The target is a bacterial cysteine-rich CPCC domain-containing protein.

Target sequence: MNEPHPCPCCGYLQFSEPPGSYDICPICFWEDDGLQLEFATTLEGGANHITLLEAQRNYRRFGACVESMRASVRAATSDDARDPTWRPIDPEQDSFADWDEDARERAPAGADRYYWRPTFWRRAR

Starting nanobody, numbered sequentially along the chain: QVQLQESGGGLVQPGGSLRLSCAASGSIDEFDLHGWYRQPPGKQREWVATIYSDGSINYADSVKGRFAISRDNAKNTVYLQMNDLKPEDTAVYYCNAKGPEGKSWGQGTQVTVSS

Every structure and binding outcome here is predicted rather than measured.

Q: Is the L33T/N58S variant worth synthesizing if the goal is tighter binding?

A: No, it is predicted to bind worse than the start, which remains the working design. In CDR1, Leu33 rests against the target's Phe29, and threonine keeps that contact while adding Ile24. In CDR2, Asn58 grazes the target's His49, whereas serine finds no steady partner. A polar threonine may suit those hydrophobic neighbours poorly, though either mutation could be responsible.

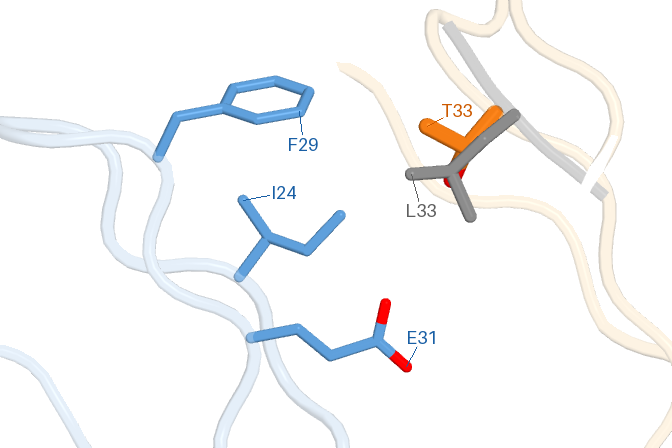
L33T beside target Ile24, Phe29 and Glu31, with the old side chain gray, the new one orange and target residues blue. Only one of the repeated predictions is pictured each time, with dashes for its possible hydrogen bonds; a bond that most other predictions lack is treated as absent in the text.

Q: Is D32W/L33Y/K98M affinity-enhancing, affinity-reducing or neutral?

A: Strongly affinity-reducing, by prediction. In the working design, Asp32 and Leu33 touch the target's Phe29, while Lys98 in CDR3 lies against target Ile24, hydrogen-bonds to the Tyr22 backbone and forms a salt bridge with Glu31. Methionine can make neither polar interaction, and two new aromatic side chains may crowd CDR1. The variant cannot be placed reliably on the target, so this is only inference.

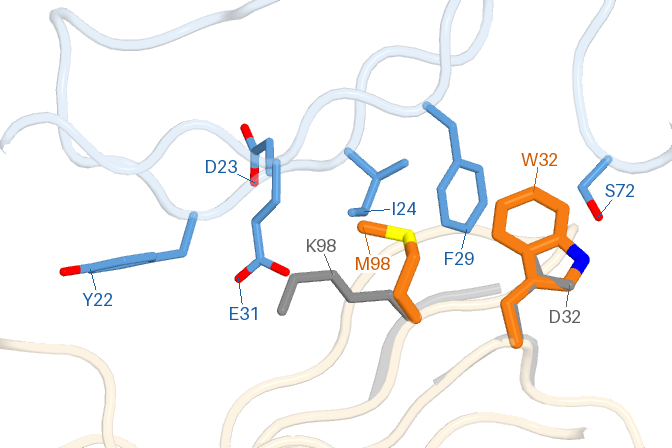
K98M and D32W, laid onto the earlier design's pose, near target Tyr22, Ile24, Phe29 and Glu31.

Q: Should we expect D32M/K98I to leave binding intact, or change it?

A: Expect a large change for the worse. The binder's Met32 extends beyond target Phe29 to Met69 and Ser72, and its Ile98 meets target Ile24 and Phe29. But the hydrogen bond and salt bridge of Lys98 are gone, and the binder's Lys103 trades its salt bridge with target Asp23 for contacts with Tyr22. Extra hydrophobic contact apparently cannot replace the lost polar interactions.

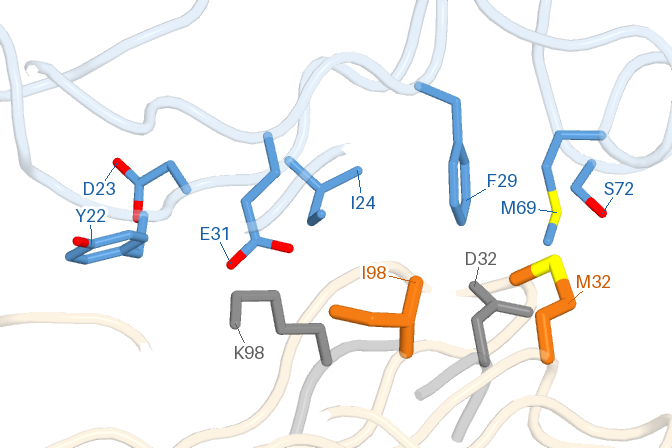
K98I and D32M with target Ile24, Phe29, Glu31, Met69 and Ser72.

Q: Is D32Y/Y52N/K98L worth making for tighter binding?

A: No, its predicted binding is far worse. Leucine at binder position 98 has no charge to offer the target's Glu31, and asparagine at 52, in CDR2, removes the ring that leans on target Met69. No dependable pose emerges, so the new contacts are unknown, but a large setback again accompanies the loss of Lys98.

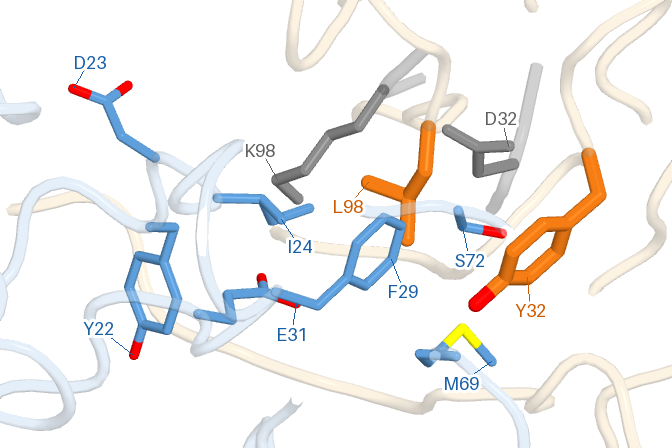
K98L and D32Y with target Tyr22, Ile24, Phe29, Glu31 and Met69.

Q: How should we classify D32I/N58Y: enhancing, reducing or neutral?

A: Affinity-enhancing in the prediction, and it becomes the working design. The binder's Ile32 keeps the contact with target Phe29 and adds Met69, putting a hydrocarbon where a carboxylate faced two nonpolar side chains. Its Tyr58 settles against target His49, which asparagine only brushed. Both look like better chemical matches, and the gain belongs to the pair.

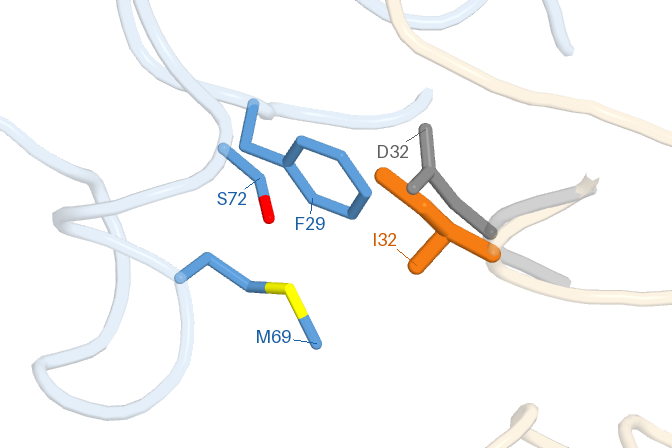
D32I beside target Phe29, Met69 and Ser72.

Q: Does S53N/G99D/G102R leave binding intact, or change it?

A: It changes predicted binding for the better, and all three mutations join the working design. Their own contacts do not explain why: binder positions 53 in CDR2 and 102 in CDR3 still have no steady partner, and Asp99 only grazes target Ile24. Nearby, however, the binder's Pro100 gains contact with target Ile24 and Pro26, and its Lys98 fits more closely against target Glu31. Replacing two flexible glycines may help CDR3 hold a useful shape.

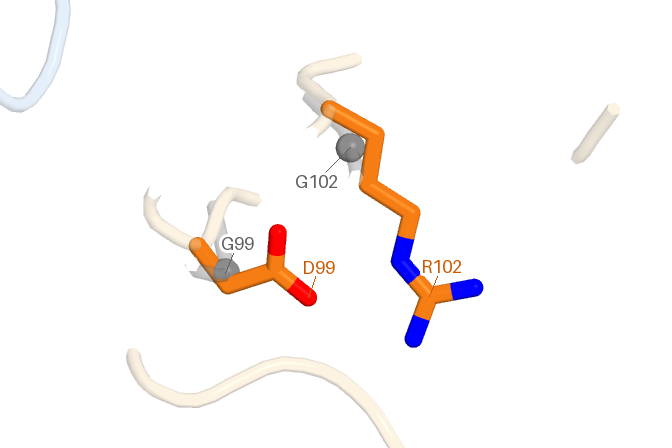
G99D and G102R, with no target residue close enough to be drawn.

Q: Would Y58T/P100M be worth synthesizing to tighten binding?

A: No, it is expected to bind worse than the working design. The binder's Met100 retains proline's contacts with target Ile24, Pro26 and Phe29 and adds Val73, but its Thr58 loses target His49. Its Ile32 also leaves target Met69, and its Lys98 sits less snugly on target Glu31. The missing aromatic ring, a looser CDR3 or both could account for the decline.

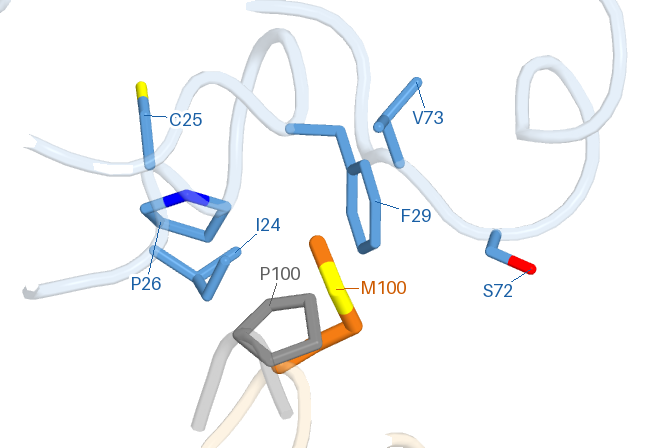
P100M among target Ile24, Pro26, Phe29 and Val73.

Q: Does D29E/K103R count as enhancing, reducing or neutral?

A: Neutral for predicted affinity, so it is not carried forward. Binder position 29, in CDR1, has no steady target contact with either acidic side chain. At 103, in CDR3, arginine reproduces lysine's contact and salt bridge with the target's Asp23. Both swaps preserve charge, which plausibly explains the tolerance.

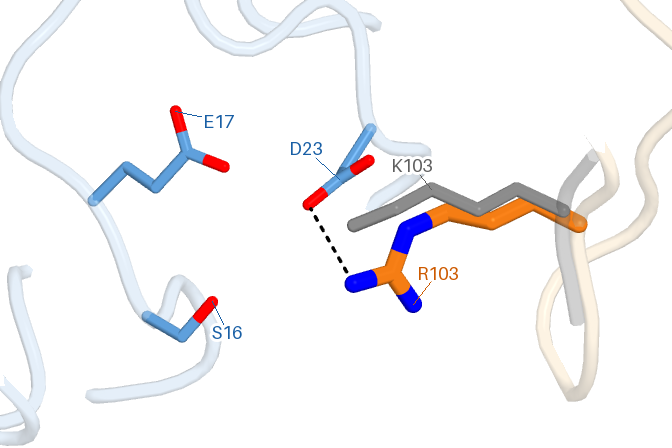
K103R near target Ser16, Glu17 and Asp23.

Q: Should we expect Y58F/K98V/P100L to preserve binding or alter it?

A: Expect it to alter binding for the worse. The binder's Phe58 still meets target His49, and its Leu100 keeps target Pro26 and Phe29 while exchanging Ile24 for Ser72. Its Val98 touches target Ile24 but cannot bond to the Tyr22 backbone or pair with Glu31. Those lost polar links are a likely cost, although the proline disappears at the same time.

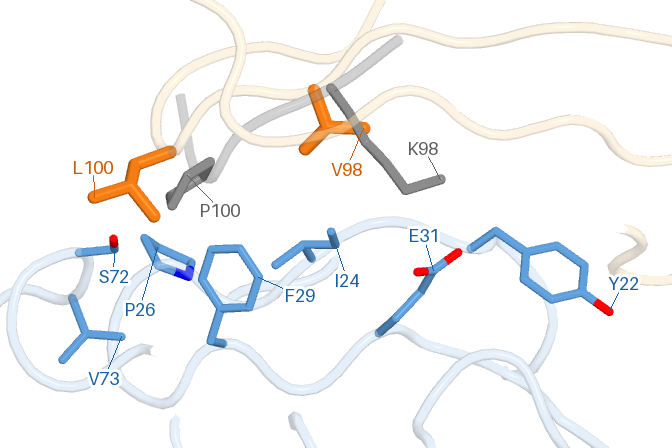
P100L and K98V with target Tyr22, Ile24, Pro26, Phe29 and Glu31.

Q: If we want tighter binding, should we make I32R/Y52M/K103E?

A: No, the modelled binding is weaker. The binder's Met52 preserves the contact with target Met69, but its Arg32 only skims target Phe29 and Ser72, where isoleucine sat against Phe29 and Met69. Its Glu103 turns the salt bridge with target Asp23 into a meeting of negative charges. Repulsion there and a charge beside the hydrophobic patch may both contribute.

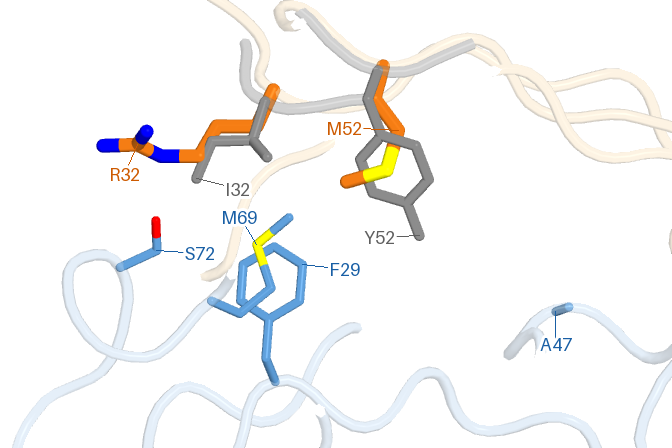
I32R and Y52M near target Phe29, Ala47, Met69 and Ser72.

Q: Where does I32L/D99T/K103R fall: enhancing, reducing or neutral?

A: Its computed effect is neutral, and the working design stands. The binder's Leu32 holds target Phe29 but not Met69, its Thr99 grazes target Ile24 as aspartate did, and its Arg103 keeps the bridge to target Asp23. Elsewhere, binder Leu33 slips off target Phe29, and binder Lys98 loses close packing with target Glu31 while staying paired with it. These finer details of fit seem to have some slack.

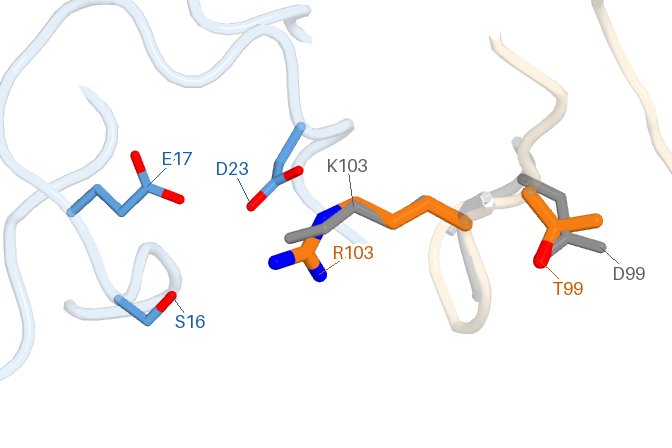
K103R and D99T with target Ser16, Glu17 and Asp23.

Q: Will Y52F/Y58R change binding or leave it intact?

A: It is predicted to leave binding about as it is, and is not adopted. The binder's Phe52 still lies against target Met69, suggesting that the tyrosine hydroxyl is dispensable. Its Arg58 keeps the contact with target His49 and adds hydrogen bonds to the backbone of Gly46 and Ala47. These bring no net gain, perhaps because binder Ile32 loses target Met69, or because arginine must shed water to form them.

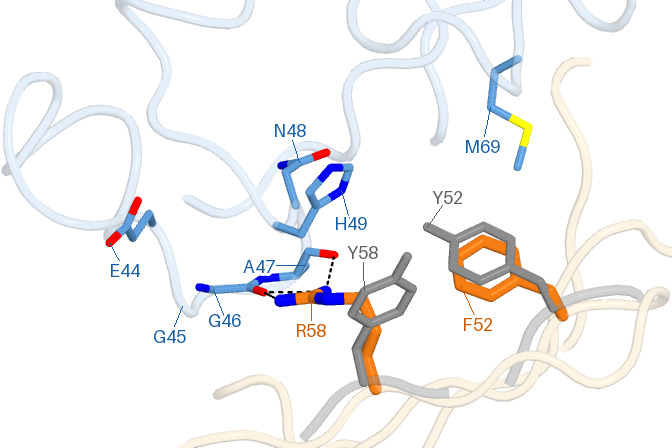
Y58R and Y52F with target Gly46, Ala47, His49 and Met69.

Q: Is Y52M/D99F/P100Y worth synthesizing for higher affinity?

A: No, its predicted affinity is lower. The binder's Met52 still reaches target Met69, but its Phe99 has no steady partner, and its Tyr100 only brushes target Ile24, where proline covered Ile24, Pro26 and Phe29. Other contacts shift too: binder Lys103 gains a hydrogen bond to target Tyr22, while framework Arg45 loses one. Two adjacent bulky rings may disturb how CDR3 sits.

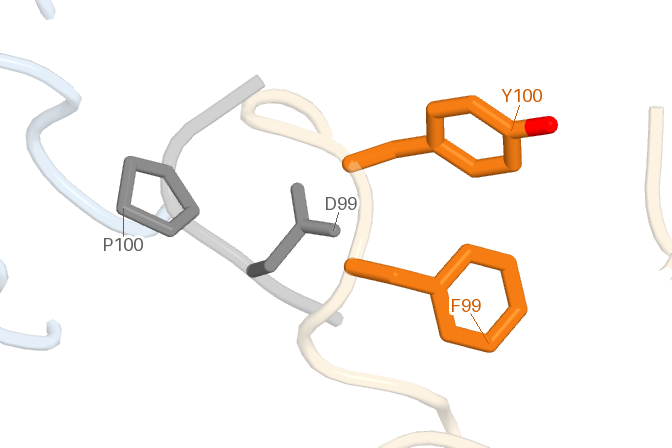
P100Y and D99F, with the old binder laid onto the new pose and no target residue near enough to be drawn.

Q: Would you call K98W/K103N affinity-enhancing, affinity-reducing or neutral?

A: The prediction is affinity-reducing. The binder's Trp98 lies against target Ile24 and Phe29 but gives up the bonds to Tyr22 and Glu31, while its Asn103 hardly reaches target Asp23. Both salt bridges are therefore gone. The binder's Pro100 also loses its hold on target Ile24, Pro26 and Phe29, possibly displaced by the large indole ring.

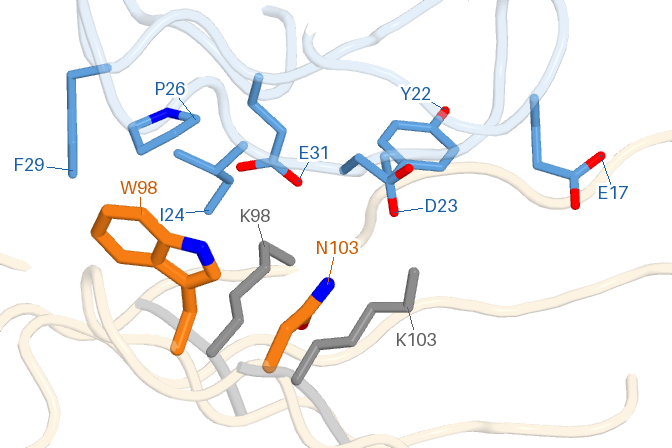
K98W and K103N with target Tyr22, Asp23, Ile24, Phe29 and Glu31.

Q: Should I32P/P100Y leave binding intact, or change it?

A: It changes modelled binding for the worse. The binder's Pro32 keeps target Phe29 but loses Met69, and its Tyr100 keeps target Ile24 and Pro26 but swaps Phe29 for Ser72. Binder Leu33 also parts from target Ile24, as does framework Trp105 from target Tyr22. Proline restricts the backbone, so adding one to CDR1 and removing one from CDR3 may reshape both loops.

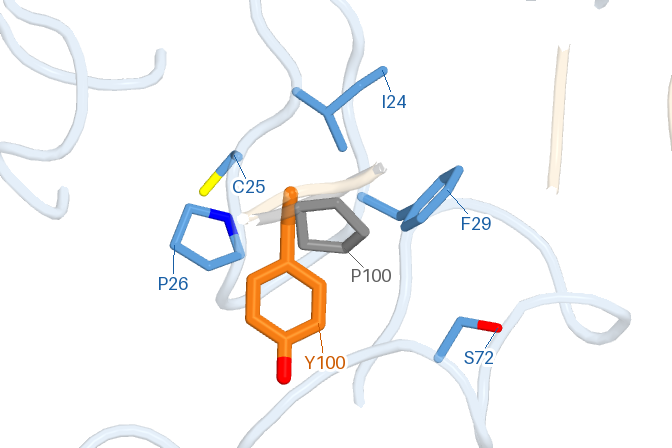
P100Y beside target Ile24, Pro26, Phe29 and Ser72.

Q: Is I57T/K103A worth making if the aim is tighter binding?

A: Probably not; predicted binding looks unchanged, and the working design stays. Binder position 57, in CDR2, has no steady contact before or after. Its Ala103 scarcely reaches target Asp23 and cannot form a salt bridge, while its Tyr52 picks up target His49. The bridge therefore seems dispensable, as ion pairs can be when water readily takes the partner's place.

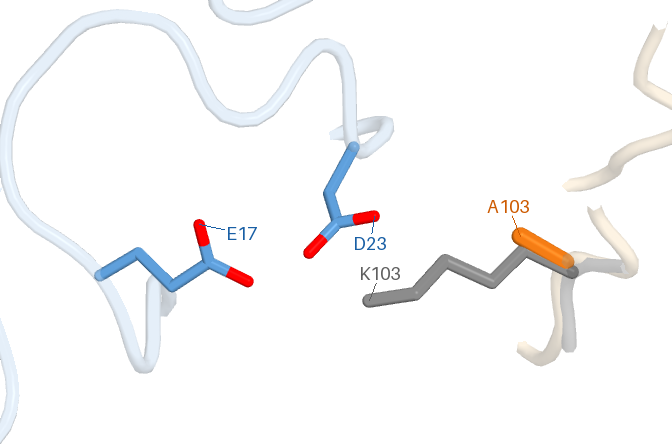
K103A near target Glu17 and Asp23.

Q: Is L33F/D99W/P100Q enhancing, reducing or neutral toward the target?

A: Affinity-reducing, as computed. The binder's Phe33 meets target Ile24 and Phe29, just as leucine does in the working design, but neither its Trp99 nor its Gln100 makes steady contact. Losing proline's fit against target Ile24, Pro26 and Phe29 is a plausible cause, though the mutations are not separated.

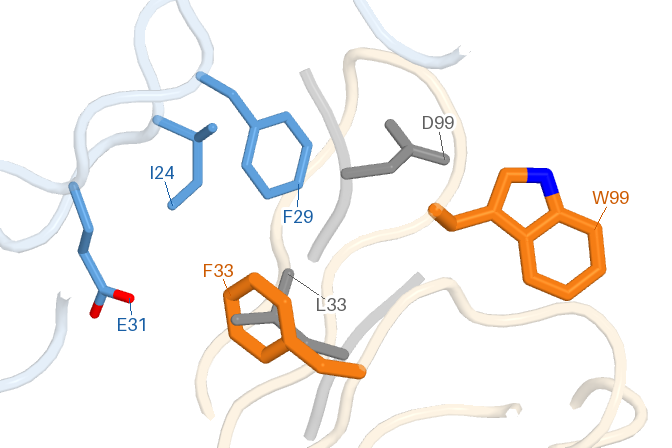
L33F and D99W with target Ile24, Phe29 and Glu31.

The best design overall carries D32I/S53N/N58Y/G99D/G102R. It is predicted to bind far better than the start, with a confidently modelled interface.

Final sequence: QVQLQESGGGLVQPGGSLRLSCAASGSIDEFILHGWYRQPPGKQREWVATIYNDGSIYYADSVKGRFAISRDNAKNTVYLQMNDLKPEDTAVYYCNAKDPERKSWGQGTQVTVSS

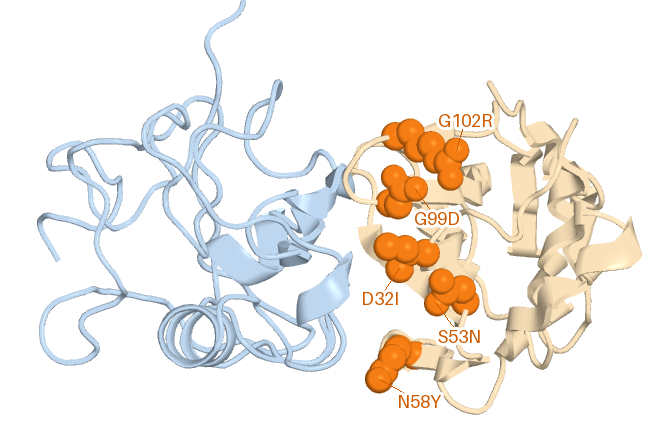
The whole final complex, with the target pale blue, the binder pale orange and the side chains that differ from the start as orange spheres.

What, then, does this target want? The predictions favor lysine at binder position 98, where one side chain serves the target's Tyr22 backbone, Ile24 and Glu31, and proline at 100, against target Ile24, Pro26 and Phe29. Every variant replacing either fares worse, although always with other mutations present. The binder's Asn53, Asp99 and Arg102 are favored as a group, probably acting indirectly. Its framework residues Tyr37, Arg45, Trp47 and Trp105 gather around target Tyr22, with Tyr37 also hydrogen-bonding to target Glu31; their tolerance for change is untested.

Facing the target's hydrophobic Ile24, Phe29 and Met69, the predictions favor isoleucine or leucine at binder position 32, leucine at 33 and tyrosine or phenylalanine at 52. Position 58 does best with a side chain long enough to lie against target His49, such as tyrosine or arginine. Position 103 accepts lysine, arginine or alanine.

The predictions argue against trading the binder's Lys98 for a hydrophobic residue or filling positions 99 and 100 with bulky rings. More tentatively, they disfavor a charge at binder position 32, a short side chain at 58 and an acid at 103 facing the target's Asp23.